How does a small protein hold on to a surface where greasy side chains lie among long, positively charged ones? It has to cover the hydrocarbon while leaving the charges either water or a partner. That is the problem posed by our target, a YfiR family protein from Rhizobacter sp., and we approach it with a 75-residue minibinder.

The target sequence is: MSVIARRWTRLLALLAALGAAPAWAVDPQELKAAIVFNLLLFVEWPADAVAGSTVSLVLCVSPSNALNAPLKALQGRPVRSQLLDVRELPAGASRAVCHAVYLDAADTARQAGAKLELAAMALVISDDVESPSPQSAIVLRHVGGRMGFDVNLEAARQARLQFSSKLLRLARRVNDR

The starting binder is: DDDDTLIVIMPIPNSPYALVFHDGFIEVFKMDGDILSFEIDGKSYTFDLSKYSPNQPYEVIEDDDGEEELEEEEE

Here is the predicted structure of the unmutated complex.
């Protein structure tokens, strides 16, 4: 009497049950956009940061940046008492009217080459790049298959931003320089 | 408090996933409906998110005995 093959069939069926996960997963760029949006909830701007913009919190992103579309999908979501307004970051050296700016590697290179100039009081959030802009107060990091972020307190002070103590506790690293 | 553990939970809009911020990392966990369950450092957490605004962080502050209830952060 040999029933060994039927017992292996039951074991294979149990392993197959592990694959019953839902058919969809978070797109990496949508995930990163959600992270960026949620970080804004921990930051306060000075009252005079952007003239005439008391209703909207303006987040700027380059047209070619991979986060452009997923950030625009968050248009109009509340950030405390303001509504998120996602705008395109102009190409070239200009003073964009932005409360926050998200920079990828190409944007960082343009800023280093003086092809991009940012407002002094903007919150600058950088993608995971080796040499982020000195203005970057928050740098996203990918370490060991997990996401995190670093905080640059000097950049935050120069932009006159107030970071919640909770933001600092959630950071992977907080640098003073 | 110096001994508190901070965990921040943020559901991802139109998604069965939520972000969980802890220990300098950001992790993603799948919800079962409005129920978020996950494990950090061998400790299990379960929260019912149906009562909370999706646009606010949900904060868990834990001491030695653990935090049982979400706090909605309001600015």
């Amino acid at each position: 009497m040999s029933v060994i093959a039927r017992r292996w069939t039951r074991l294979l069926a149990l392993l197959a049950a592990l694959g019953a996960a839902p058919a969809w997963a978070v797109d990496p760029q949508e995930l990163k956009a959600a992270i960026v949006f949620n970080l804004l909830l921990f930051v306060e701007w000075p009252a005079d940061a952007v003239a005439g913009s008391t209703v909207s919190l303006v987040l700027c992103v380059s047209p070619s940046n991979a986060l452009n579309a997923p950030l625009k999908a968050l248009q109009g979501r509340p950030v405390r008492s303001q509504l998120l307004d996602v705008r395109e970051l102009p190409a070239g050296a200009s003073r964009a009217v932005c409360h926050a700016v998200y920079l990828d590697a190409a944007d960082t290179a343009r800023q280093a080459g003086a092809k991009l100039e940012l407002a002094a009081m903007a919150l600058v959030i950088s993608d995971d790049v080796e040499s982020p802009s000195p203005q970057s107060a928050i740098v996203l990091r990918h370490v060991g298959g997990r996401m995190g972020f670093d905080v640059n307190l000097e950049a935050a002070r120069q932009a006159r931003l107030q970071f919640s103590s909770k933001l600092l506790r959630l950071a992977r690293r907080v640098n003073d320089r | 408090d110096d001994d508190d553990t901070l965990i921040v939970i943020m559901p991802i809009p139109n998604s069965p996933y939520a972000l969980v911020f802890h220990d300098g990392f950001i992790e993603v966990f799948k919800m079962d409906g409005d129920i978020l369950s996950f494990e950090i450092d061998g400790k299990s957490y379960t929260f019912d998110l149906s009562k909370y605004s999706p646009n606010q962080p949900y904060e868990v502050i834990e001491d030695d005995d653990g935090e049982e209830e979400l706090e909605e952060e309001e600015e």

Every structure and outcome here is a computed prediction, and none comes from an assay.

In the starting model, the binder's Leu19 rests on the target's helical Leu31, Ala34 and Ile35, while its Ile26 forms a backbone hydrogen bond with the target strand at Met147. The binder's Leu6, Val8 and Phe21 gather around target Leu170. Mutations are always in the binder, and each variant is compared with the current lead, initially this starting design.

We begin with Leu6Phe, which is predicted to be neutral. The loop leucine lies against the target's Lys166, Arg169 and Leu170, and phenylalanine reaches the same residues. Either side chain seems able to cover Leu170 and the hydrocarbon stems of its basic neighbors.

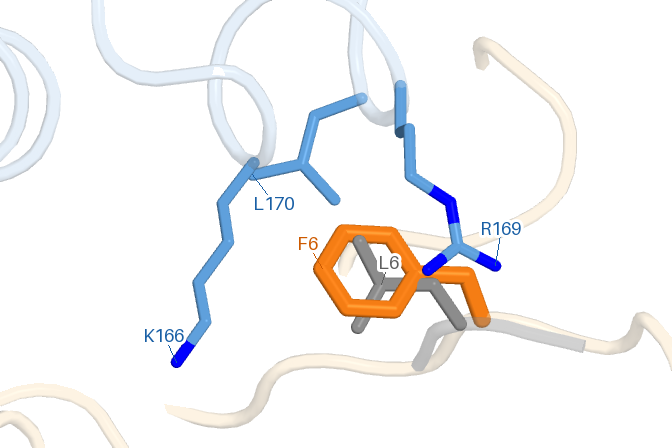
Leu6Phe beside Lys166, Arg169 and Leu170, with the old side chain gray, the new one orange and the target's residues blue. Throughout, dashed lines are the polar contacts of just the one model drawn; the description keeps to bonds found in a majority of the models.

With Asn55Ala, the score is essentially unchanged. This loop asparagine hydrogen-bonds to target Arg77 and touches Pro78. Alanine keeps neither contact and the pose shifts, so that exposed hydrogen bond appears dispensable.

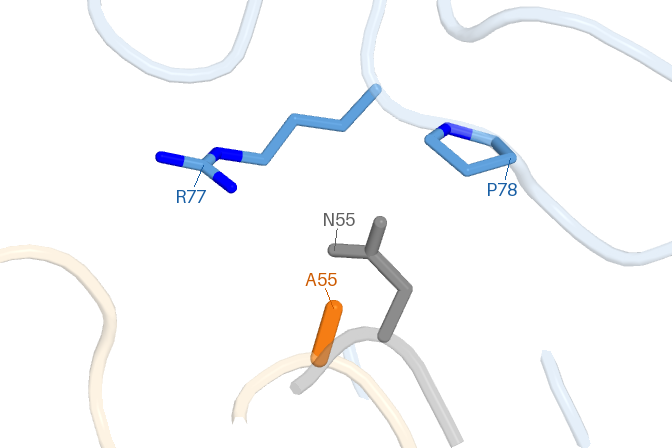
Asn55Ala with target Arg77 and Pro78.

Next is Leu6Lys, and the modelled interface deteriorates. Leucine's packing disappears, and a positive charge now sits near target Arg169. The binder shifts, and its Glu59 loses a salt bridge to target Lys166. Since phenylalanine is tolerated here, the likely trouble is charge repulsion together with lost hydrophobic cover.

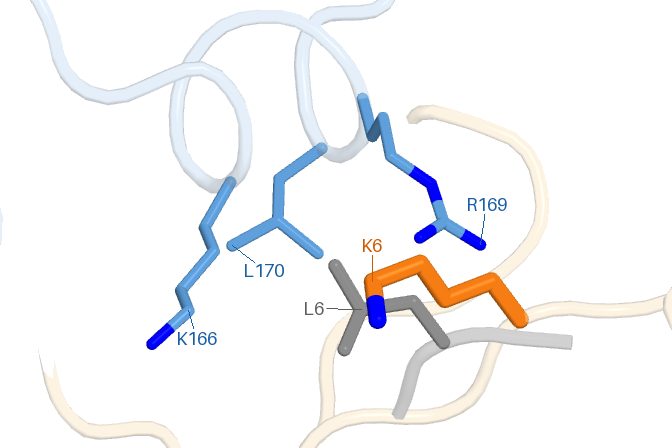
Leu6Lys with target Lys166, Arg169 and Leu170.

Glu73Asp makes no appreciable difference by the model. The glutamate, in the binder's acidic tail, forms a salt bridge with target Lys166. The shorter aspartate finds no stable partner in a shifted pose, suggesting that this ion pair contributes little.

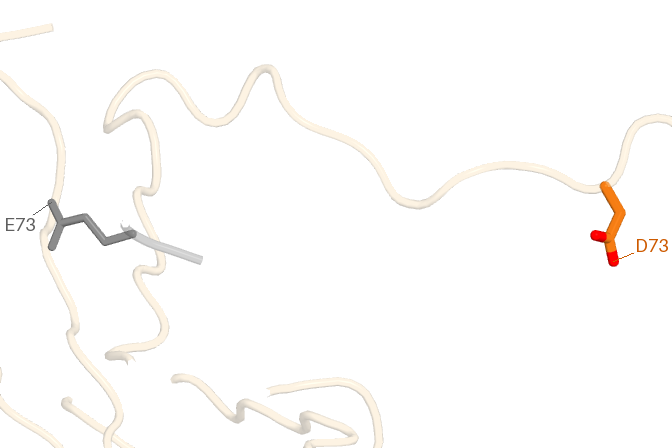
Glu73Asp, with the old binder laid onto the new pose and no target residue near enough to draw.

For Phe25Tyr, the prediction is neither gain nor loss. Both rings lie against target Arg146 from the binder's third strand, and the added hydroxyl picks up no new interaction.

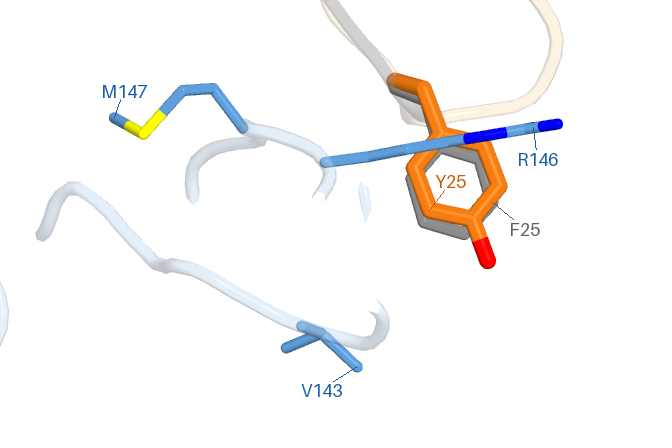
Phe25Tyr with target Val143, Arg146 and Met147.

The pair Gly24Glu + Lys30Tyr is inferior by the score. The loop glycine only grazes the target around Met147, Gly148 and Leu170 to Arg172, whereas glutamate leans on Arg172 and the pose moves. Strand position 30 makes no lasting contact before or after. The loop may need glycine's small size or flexibility, but we cannot separate the two mutations.

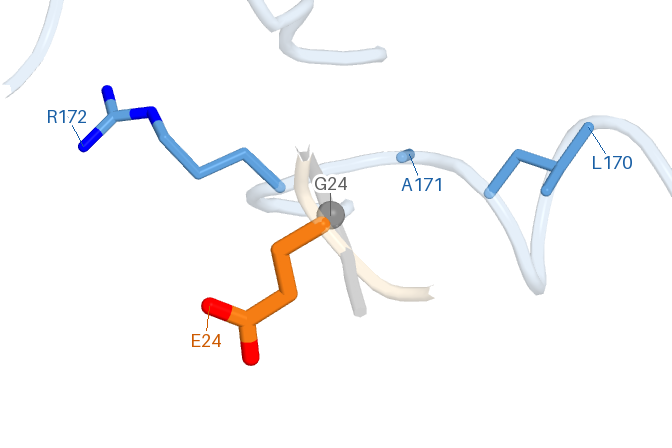
Gly24Glu with target Leu170, Ala171 and Arg172.

Met10Leu + Val28Lys is less likely to bind, by the model. In the first strand, leucine meets target Asn38 just as methionine does. In the third, lysine gives up valine's contact with target Leu31. A charge beside that greasy residue could be costly, though the leucine may also contribute.

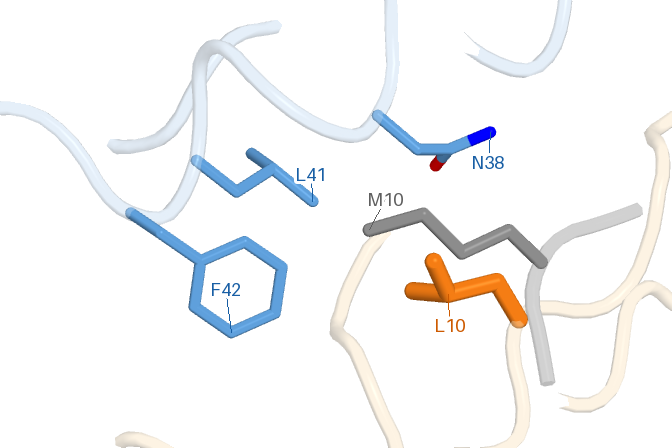
Met10Leu with target Asn38, Leu41 and Phe42.

With Met10Ala alone, the modelled interface improves. Alanine hardly reaches target Asn38, but the binder's Phe21 now does, and its Ile12 settles against target Ala34, although Val28 leaves target Leu31. Removing bulk plausibly lets the neighbors sit closer to the helix. This variant becomes the current lead.

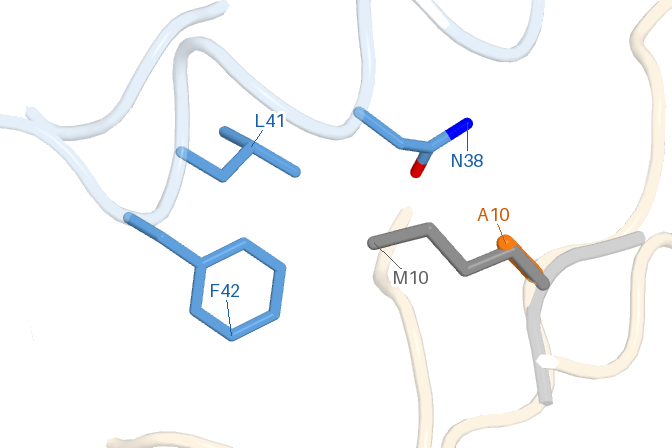
Met10Ala with target Asn38, Leu41 and Phe42.

On that background, Phe25Trp scores about the same. The larger ring keeps target Arg146 and adds Val143, Met147 and Arg172, while the binder's Glu27 loses its packing against Arg146. Touching more of the target does not guarantee a predicted gain, and we keep phenylalanine.

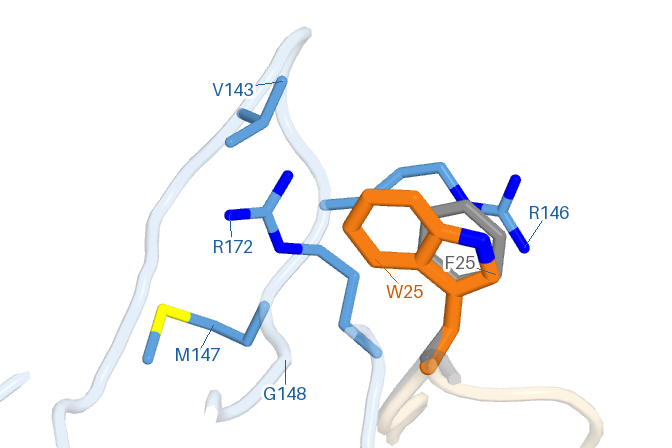
Phe25Trp with target Val143, Arg146, Met147, Gly148 and Arg172.

Asp4His + Glu73Val is predicted to be beneficial. Near the binder's N terminus, aspartate only brushes target Arg169, while histidine engages it in a hydrogen bond involving the backbone. In the tail, valine trades the salt bridge to target Lys166 for hydrophobic contact with Phe42, which the binder's Pro57 also touches. Either mutation could be responsible, and both join Ala10 in the current lead.

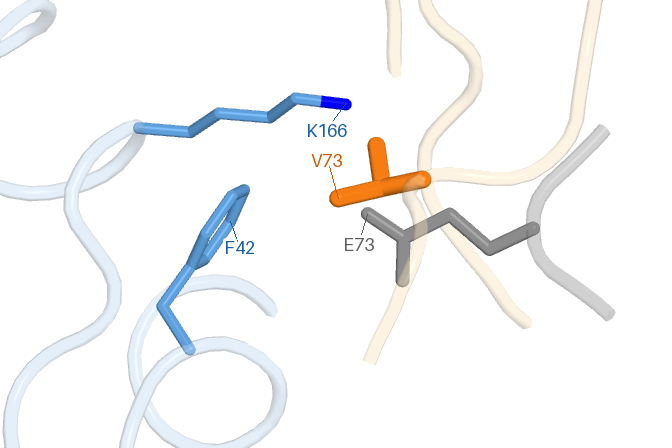
Glu73Val with target Phe42 and Lys166.

Leu19Val + Pro57Tyr brings a large predicted loss. In the second strand, the shorter valine keeps target Ile35 but lets go of Ala34. Tyrosine meets target Leu41 and Phe42 as the loop proline does, but the binder's Val73 comes off Phe42. An underfilled helix contact and a disturbed loop are both possible causes.

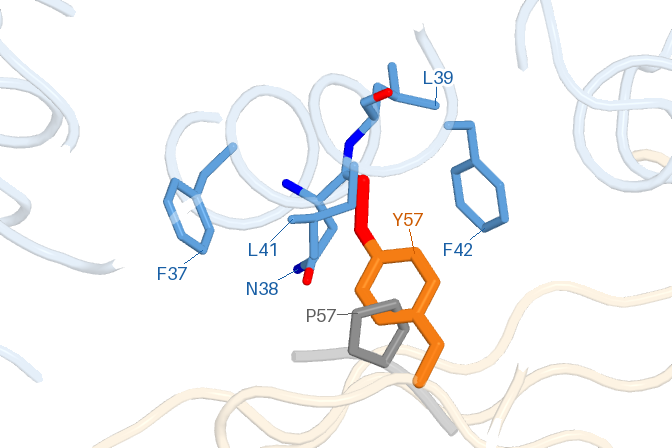
Pro57Tyr with target Phe37, Asn38, Leu39, Leu41 and Phe42.

Asn14Asp leaves the score about level. The loop asparagine has no regular partner, and aspartate forms a salt bridge with target Arg77. The charges match, but water probably competes well for both, and the mutation is not kept.

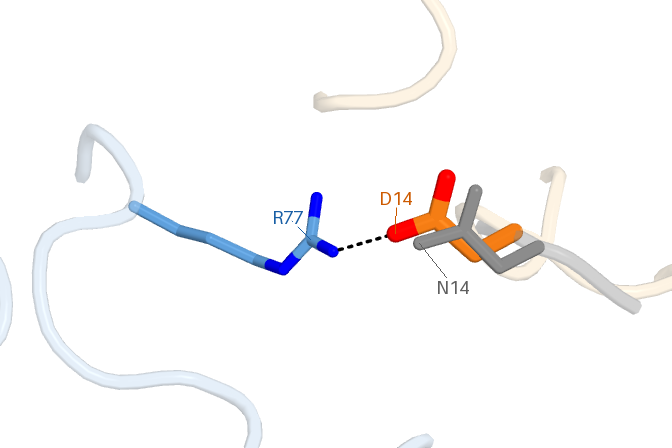
Asn14Asp with target Arg77.

The model is similarly indifferent to Val8Leu. Leucine preserves this strand's contact with target Leu170 and extends to Phe42. There seems to be room for the extra carbon without much reward, so valine stays.

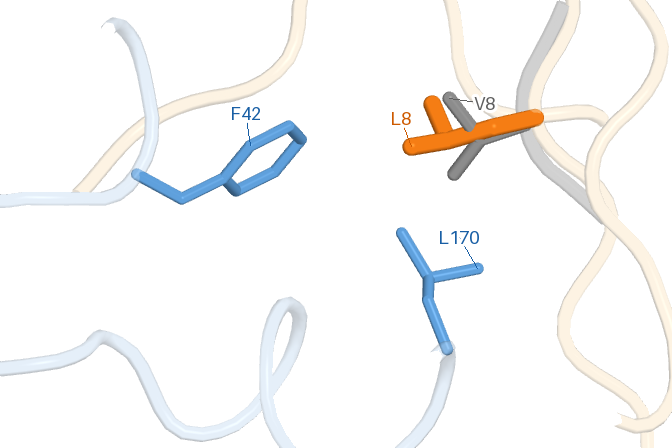
Val8Leu with target Phe42 and Leu170.

Tyr17Arg + Glu59Gln is predicted to be neutral too. Arginine retains tyrosine's contact with the target loop at Val26 and adds Trp24. Glutamine replaces the salt bridge to target Lys166 with a hydrogen bond. Unless the effects cancel, neither the ring nor the negative charge is essential.

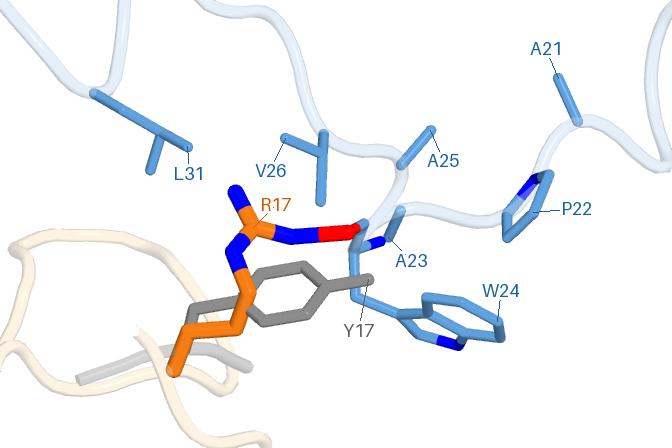
Tyr17Arg with the target stretch from Ala21 to Val26, and Leu31.

Ile12Leu has no clear effect on the modelled interface. Both isomers rest against target Ala34 from a binder loop, so the position of the branch seems unimportant.

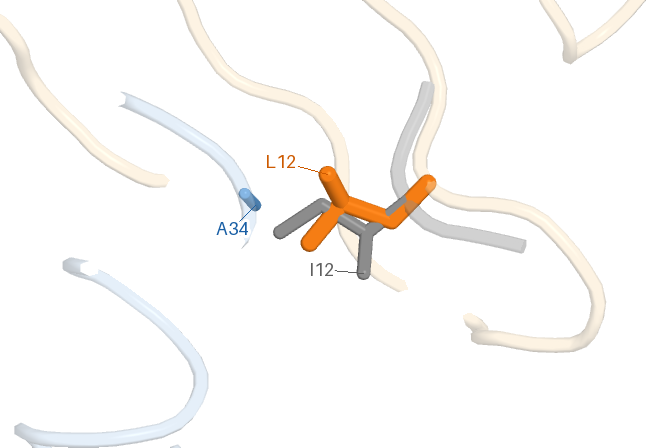
Ile12Leu with target Ala34.

By the score, Val28Leu ties with the current lead. Valine touches target Leu31, and leucine touches Val26 instead. One hydrophobic partner apparently substitutes for the other, and the lead is unchanged.

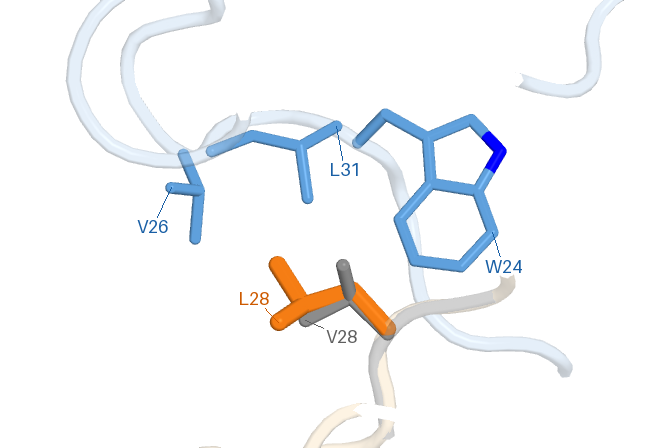
Val28Leu, with the old binder laid onto the new pose, beside target Trp24, Val26 and Leu31.

With Leu19Trp, the modelled interface deteriorates sharply. Tryptophan keeps target Ile35 and reaches Leu31 and Asn38, but loses Ala34, while the binder's Ile26 comes away from target Gly148. The bulky ring probably disturbs the fit against both helix and strand. The valine variant also loses Ala34, which is consistent with a space suited to leucine, though only tryptophan is tested alone.

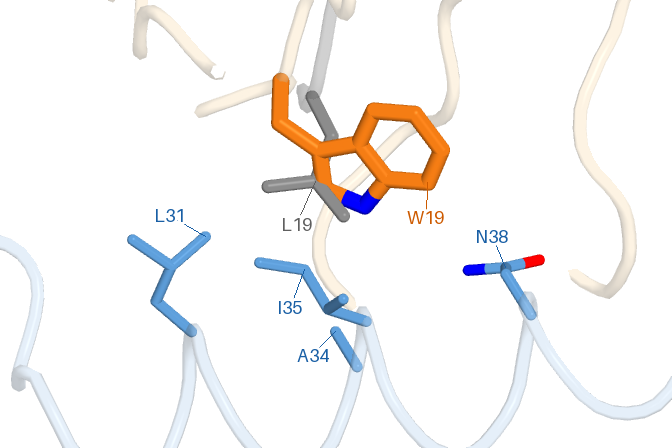
Leu19Trp with target Leu31, Ala34, Ile35 and Asn38.

The best design overall therefore carries Asp4His + Met10Ala + Glu73Val. It is far superior to the start by the score, and its interface is predicted with confidence.

Its sequence is: DDDHTLIVIAPIPNSPYALVFHDGFIEVFKMDGDILSFEIDGKSYTFDLSKYSPNQPYEVIEDDDGEEELEEVEE

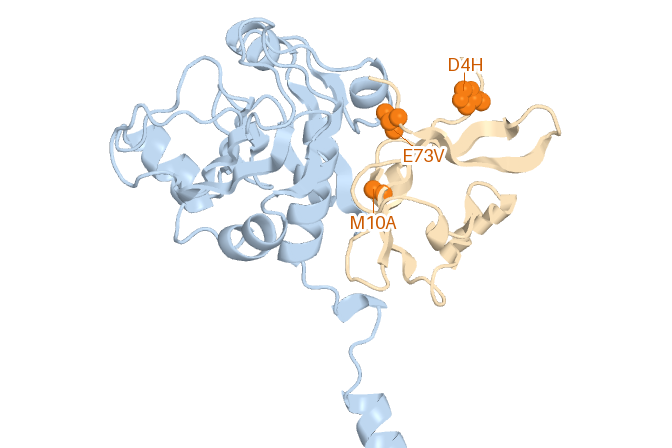
The final complex, with the target pale blue, the binder pale orange and the side chains that differ from the start as orange spheres.

So what does this target want? The predictions favor a closely fitted hydrophobic center: leucine at binder position 19 against target Ala34 and Ile35, a small alanine at 10 facing Asn38, and leucine or phenylalanine at 6 beside Leu170. Aliphatic side chains suit binder positions 8, 12 and 28, and any of the aromatics tried serves at 25. The binder's Phe21, against target Phe149 and Leu170, and its Ile26, paired with the target strand, also carry the modelled interface, though neither is varied.

Toward the binder's ends, the predictions favor His4 and Val73 as a pair, facing target Arg169 and Phe42 respectively. Adding or removing a peripheral salt bridge or hydrogen bond otherwise changes little. The clearest things to avoid are a positive charge at binder position 6 and a bulky ring at 19. Glutamate at 24, tyrosine at 30 or 57, leucine at 10, lysine at 28 and valine at 19 also call for caution, although their predicted losses come only from paired mutations.